Side-chain replacements in a nanobody against a Protofrankia molybdenum cofactor assembly chaperone

The target is the nitrate reductase molybdenum cofactor assembly chaperone of Protofrankia, or possibly one domain of it. The site comprises two helical segments, their adjoining loops and part of a strand. All structures here are modelled, and every effect on binding is a prediction drawn from them.

Target sequence: MSLISPGGPRPPATPPAVAERLRGWIRDALGLDGEVTVLVTQLACTEPGCPPVETVLAALPQAGRRSVTLPGPAADLTEVEVRRAFHLSGDLHAH

Starting nanobody: QVQLQESGGGLVQAGGSLRLSCAASGNIDSFKSAGWYRQAPGKEREFVAAIYGSGSTDYADSVKGRFTISRDNAKNTVYLQMNSLKPEDTAVYYCASGVRDYWGQGTQVTVSS

In silico complex, binder last:
Amino acid sequence: MSLISPGGPRPPATPPAVAERLRGWIRDALGLDGEVTVLVTQLACTEPGCPPVETVLAALPQAGRRSVTLPGPAADLTEVEVRRAFHLSGDLHAH
Amino acid sequence: QVQLQESGGGLVQAGGSLRLSCAASGNIDSFKSAGWYRQAPGKEREFVAAIYGSGSTDYADSVKGRFTISRDNAKNTVYLQMNSLKPEDTAVYYCASGVRDYWGQGTQVTVSS
Repeated sequence: MSLISPGGPRPPATPPAVAERLRGWIRDALGLDGEVTVLVTQLACTEPGCPPVETVLAALPQAGRRSVTLPGPAADLTEVEVRRAFHLSGDLHAH
Repeated sequence: QVQLQESGGGLVQAGGSLRLSCAASGNIDSFKSAGWYRQAPGKEREFVAAIYGSGSTDYADSVKGRFTISRDNAKNTVYLQMNSLKPEDTAVYYCASGVRDYWGQGTQVTVSS
């Protein structure tokens, strides 16, 4: 398992249709225009107790950055889970 | 840049109702998604409700079934209808844009026993 650590296991590819669905949900949740960069990336984890796949969702608006990491593959995420991840994570203050 | 102004707070007896308003002005395209948050004295600010450009809504478990978020796009205003109020709902309520880069100044809600 860890023996391939210098190159590591490649994270599973996110199917294009899944990635597009998630990007739409992120834009809707955060109220973003289509010009704002939105990223959907899967990470592989091989350690015991770690979920085998995690999904990173990020938005890069002109000011600031919003990012969350959710357990499990991107294909399994629901719209409600995506929306709640952005409301319940991070700093709830803005100046 | 969007400016947000809350209103509708006040003192109400337990079991009562209030409707909060959040009026947006300026670049209202930045207000397609909006949320209500609240902060009680000595506590961290917490999520209450959100409404999205799609019209979908989310609620914190503690308010689900009692509070309703809605929007009037013609008035660029988001509402929070608060029913069956409890003393633990006492807080300053804040409106924020979806990315939480724009916030109102807050409106006080006090629920008496």

Numbering is sequential along each chain and follows no antibody scheme. Initially, the binder's CDR2 meets target Asp28, Ala29, Arg83 and His87, CDR1 and CDR3 both touch target Leu30, and the framework rests against the target's C-terminal tail. Each variant carries one binder replacement, made in the running best and compared with it.

1. A50L, in CDR2, is predicted to impair binding severely. Ala50 only grazes target His87, and with leucine the model finds no reliable placement for the nanobody. There may be too little room for the larger side chain. The starting design remains the running best.

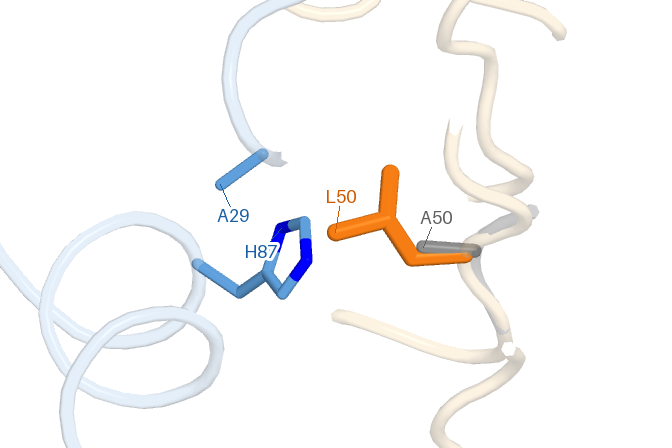
A50L near target Ala29 and His87, with the variant laid onto the earlier pose (old side chain gray, new one orange, target residues blue). Each close-up shows one of several predicted models, with close polar atoms joined by dashes; the text goes by what most predictions agree on, which may be fewer bonds.

2. G53M, also in CDR2, is predicted to improve binding. Gly53 offers only a backbone hydrogen bond to target Asp28. Methionine keeps it, adds another between the two backbones and packs against target Asp28 and Gly31. It probably covers surface that glycine leaves bare. Met53 is carried forward.

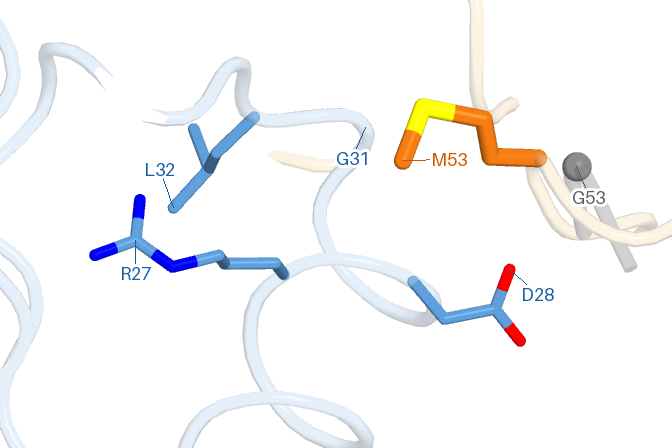
G53M with target Arg27, Asp28, Gly31 and Leu32.

3. With V99M, in CDR3, the modelled interface improves. Val99 lies against target Leu30 and Arg66, and its backbone hydrogen-bonds to the latter. Methionine gives up that bond but keeps both packing contacts and extends to target Leu32 and Pro61. A long, flexible side chain appears to suit this largely nonpolar patch, and Met99 joins the running best.

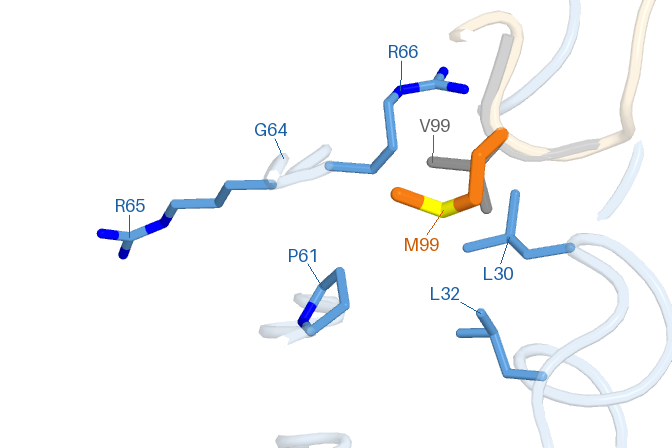
V99M among target Leu30, Leu32, Pro61, Arg65 and Arg66.

4. S33Y, in CDR1, gives a much poorer predicted binder. Ser33 hydrogen-bonds to the backbone of target Ala29 and sits against Leu30, whereas tyrosine merely leans on Ala29. Binder Met53 also loses its bond to the backbone of target Asp28. The ring seems too bulky for such a close approach, and serine stays.

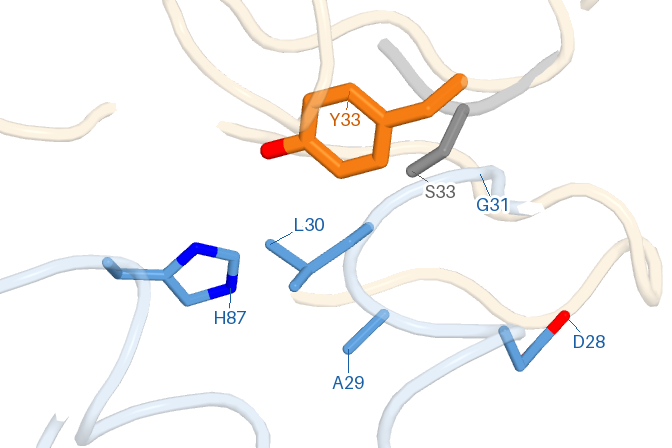
S33Y beside target Asp28, Ala29, Leu30 and Gly31.

5. Y52D, in CDR2, is predicted to be damaging. Tyr52 lies across target Asp28, Ala29, Arg83 and His87, and hydrogen-bonds to the histidine. Aspartate forms a salt bridge with Arg83, but lets go of His87 and puts a negative charge near Asp28. The new ion pair apparently cannot offset these costs, so tyrosine is retained.

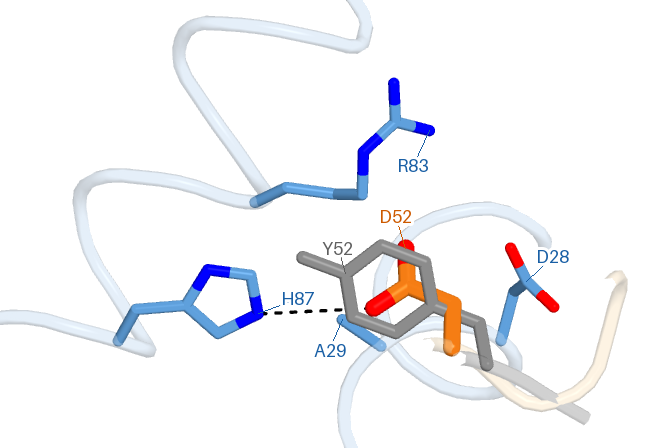
Y52D with target Asp28, Ala29, Arg83 and His87.

6. R100L, in CDR3, yields a better predicted binder. Arg100 hydrogen-bonds to the backbone of target His87 and Ser89 and touches Leu92, but its positive charge lies near target Arg66. Leucine exchanges these interactions for packing against target Leu88, which binder Tyr37 and Trp103 now also meet. A few other contacts lapse, including that of binder Tyr37 with target Leu92. Relief of repulsion and the new hydrophobic cluster may both contribute. Leu100 is carried forward.

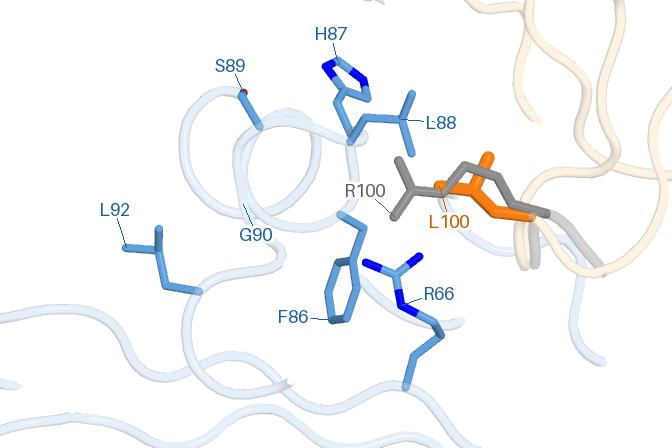
R100L with target Arg66, His87, Leu88, Ser89 and Leu92.

7. D58N, in CDR2, is predicted to be highly damaging. Asp58 forms a salt bridge with target Arg83, and the asparagine variant cannot be placed on the target with confidence. Since the two side chains are similar in size, the negative charge is probably what matters. Aspartate is kept.

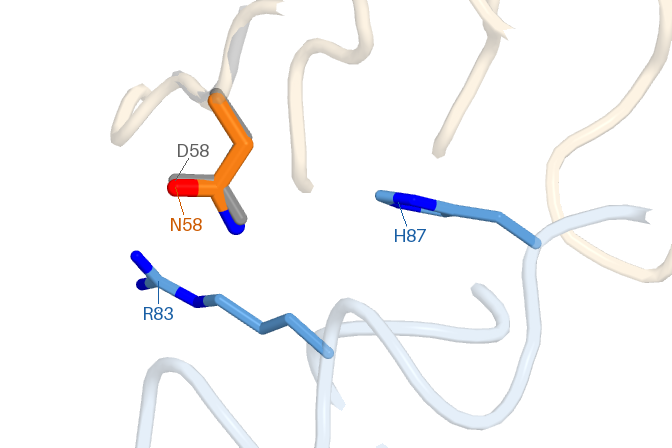
D58N near target Arg83 and His87, with the variant laid onto the earlier pose.

8. With A50M, the modelled interface deteriorates. Methionine makes fuller contact with target His87 than alanine does. However, binder Ser33 trades its hold on target Ala29 and Leu30 for backbone bonds at Asp28 and Gly31, and binder Tyr37 leaves target Leu88. The added bulk seems to displace neighbouring contacts, and the variant is dropped.

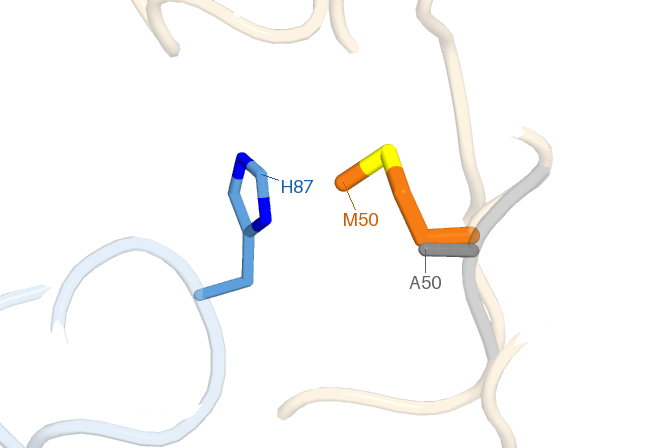
A50M against target His87.

9. A50F is predicted to impair binding. The ring rests on target His87, but binder Tyr52 loses its hydrogen bond to that residue. Binder Ser33 and Tyr37 gain bonds to the target backbone while ceasing to pack on target Leu30 and Leu88, respectively. Crowding is again a plausible cause, and Ala50 remains.

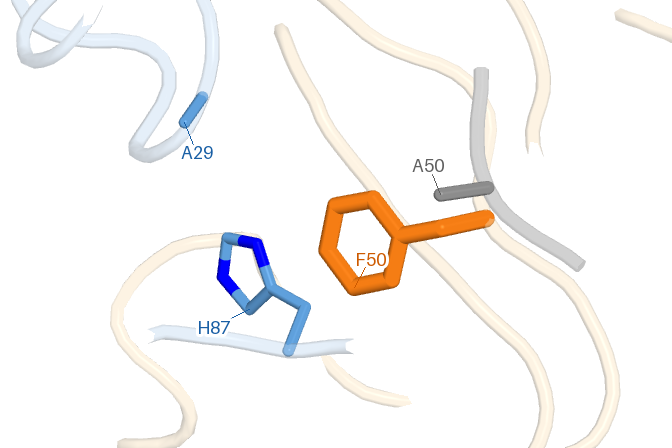
A50F with target Ala29 and His87.

10. G98N, in CDR3, produces a poorer predicted binder. Gly98 lies at the fringe of target Ala29, Leu30 and Arg66. Asparagine hydrogen-bonds to the Ala29 backbone and, through its own backbone, to Arg66, yet binder Leu100 comes away from target Leu88. Glycine may permit a loop shape worth more than those bonds, and it is retained.

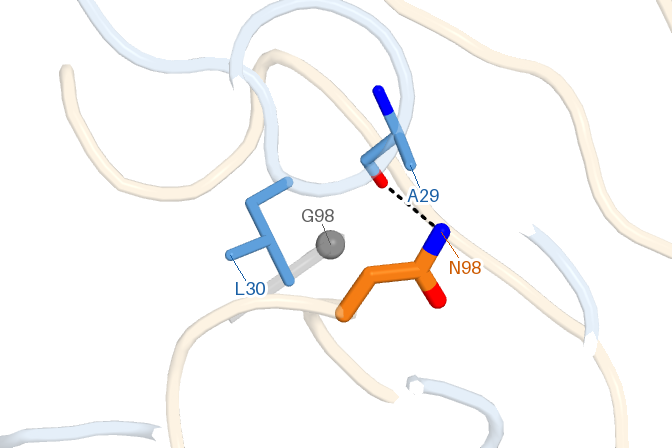
G98N beside target Ala29 and Leu30.

11. D58Y is predicted to impair binding greatly. The salt bridge to target Arg83 disappears and the nanobody adopts a different pose, with its tyrosine against target Pro52 and Val53. Together with D58N, this suggests that the carboxylate helps fix the binder's orientation. The running best is unchanged.

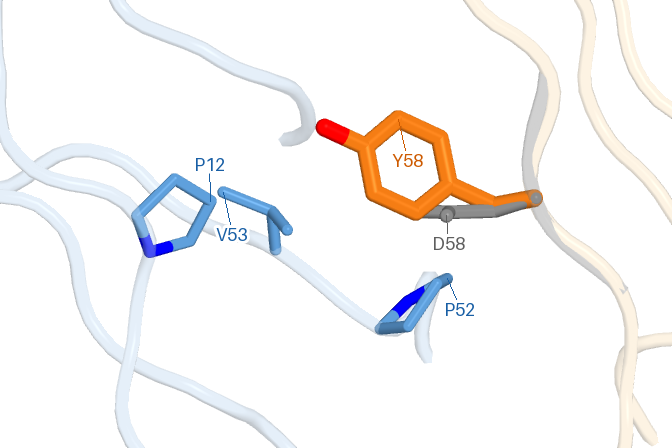
D58Y with target Pro12, Pro52 and Val53, the old binder laid onto the new pose.

12. For A50H, the modelled interface deteriorates. Histidine presses against target His87, where alanine makes only slight contact. Binder Asp58 loses its salt bridge to target Arg83, and binder Tyr37 shifts from target Leu88 to Leu92. A polar ring seems to fit no more comfortably than nonpolar bulk, so alanine stays.

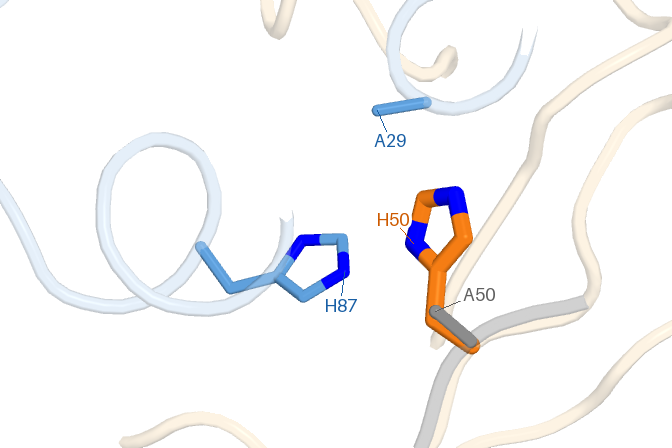
A50H with target Ala29 and His87.

13. M99V, a reversion, is predicted to be damaging. In the running best, Met99 spans target Leu30, Leu32, Pro61, Arg65 and Arg66. Valine regains the backbone bond but reaches only Leu30 and Arg66. The salt bridge from binder Asp58 and some framework packing on target Leu88 also go. This supports the value of methionine's reach, and Met99 is kept.

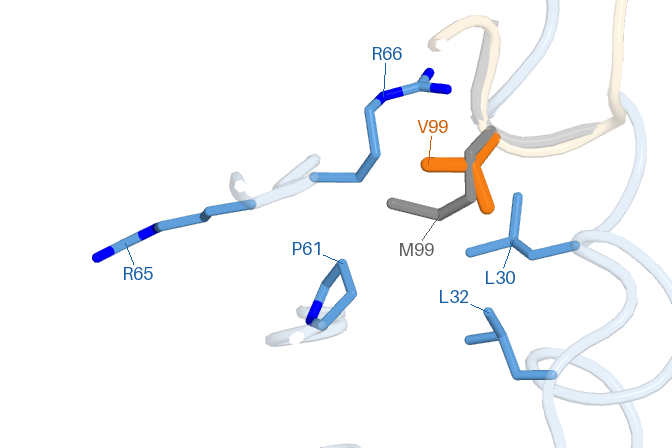
M99V among target Leu30, Leu32, Pro61, Arg65 and Arg66.

14. A50V gives a poorer predicted binder. Valine adds packing on target His87, but binder Tyr37 and Leu100 leave target Leu88, and binder Asp58 no longer pairs with target Arg83. Even this modest enlargement appears to unsettle the surrounding interface, and it is not adopted.

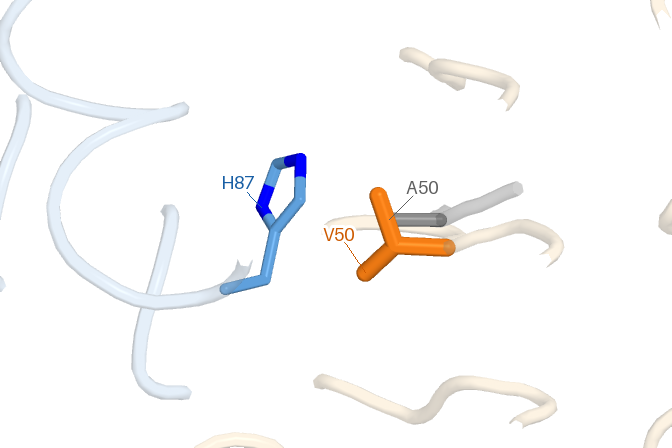
A50V against target His87.

15. Y52N is predicted to impair binding. Asparagine still touches target Asp28, Ala29 and Arg83 but lacks tyrosine's hydrogen bond to His87. Binder Tyr37 and Leu100 also withdraw from target Leu88. Because a neutral side chain falls short as aspartate did, the loss of tyrosine's bulk and reach is a likelier shared cause than charge. Tyr52 remains.

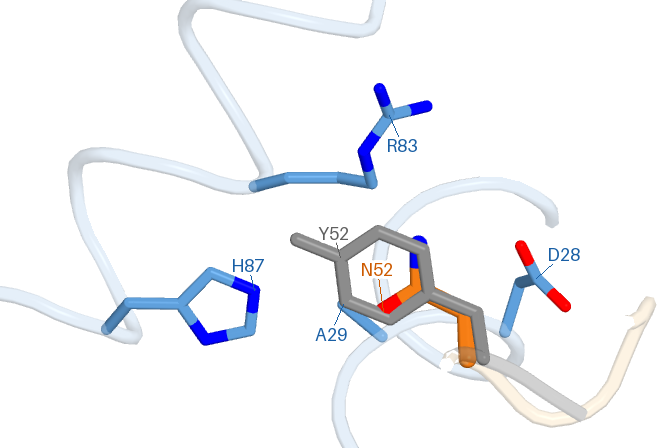
Y52N with target Asp28, Ala29, Arg83 and His87.

16. D29S, in CDR1, is predicted to be tolerated, with essentially no change in binding. Aspartate and serine both only brush target Gly31, so the side chain probably contributes little. The running best keeps Asp29.

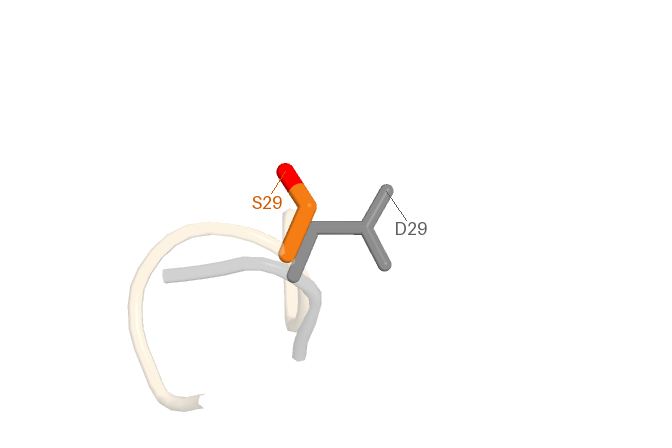
D29S, with no target residue close enough to be drawn.

17. D29N leaves predicted binding about the same. Asparagine has the same marginal contact with target Gly31, again suggesting that charge is unimportant here. The replacement is not carried forward.

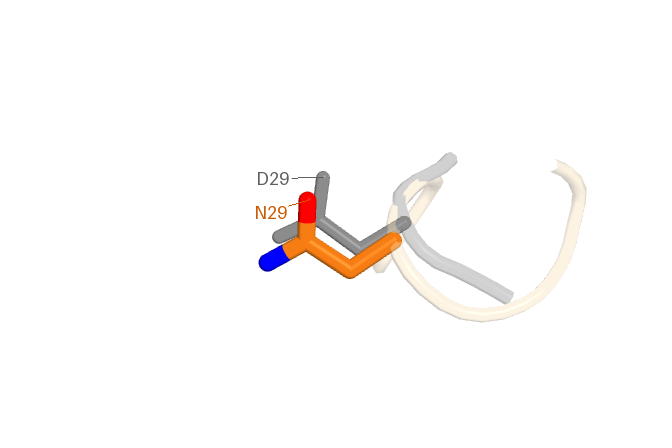
D29N, with no target residue near enough to appear.

The best design overall is variant 6, which combines G53M, V99M and R100L. It is a far better predicted binder than the starting nanobody, although confidence in its modelled interface is only moderate.

Final nanobody: QVQLQESGGGLVQAGGSLRLSCAASGNIDSFKSAGWYRQAPGKEREFVAAIYMSGSTDYADSVKGRFTISRDNAKNTVYLQMNSLKPEDTAVYYCASGMLDYWGQGTQVTVSS

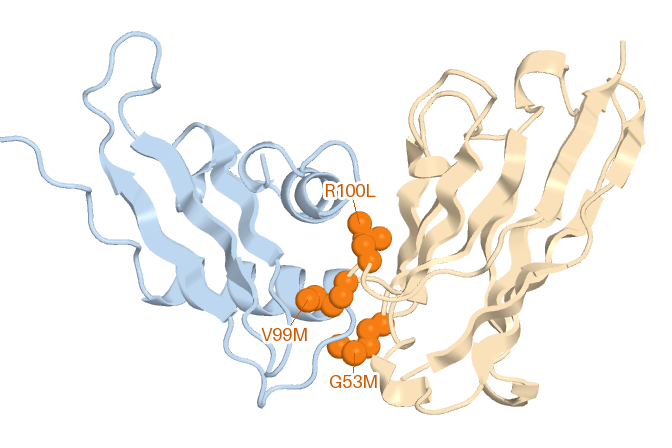
The final complex, with the target pale blue, the binder pale orange and the side chains that differ from the start shown as orange spheres.

For this target, the predictions favor a polar CDR2 anchor supported by hydrophobic packing. The anchor uses an acidic residue at binder position 58 to pair with target Arg83, and tyrosine at 52 to reach from target Asp28 to His87. Methionine at 53 covers target Asp28, Gly31 and Leu32 while retaining backbone hydrogen bonds. In CDR3, a long nonpolar side chain at 99 suits the patch around target Leu30, Leu32 and Pro61, and leucine at 100 joins binder Tyr37 and Trp103 around target Leu88.

The models prefer small residues where the chains approach closely: serine at binder position 33, alanine at 50 and glycine at 98. Position 29 accepts serine or asparagine with little effect. The predictions argue against enlarging those small residues, removing the charge at 58, shortening the side chain at 52 or 99, or placing a positive charge at 100 near target Arg66. An extra hydrogen bond or local contact is a poor bargain in these models when it comes with the loss of the Arg83 salt bridge or of packing on Leu88.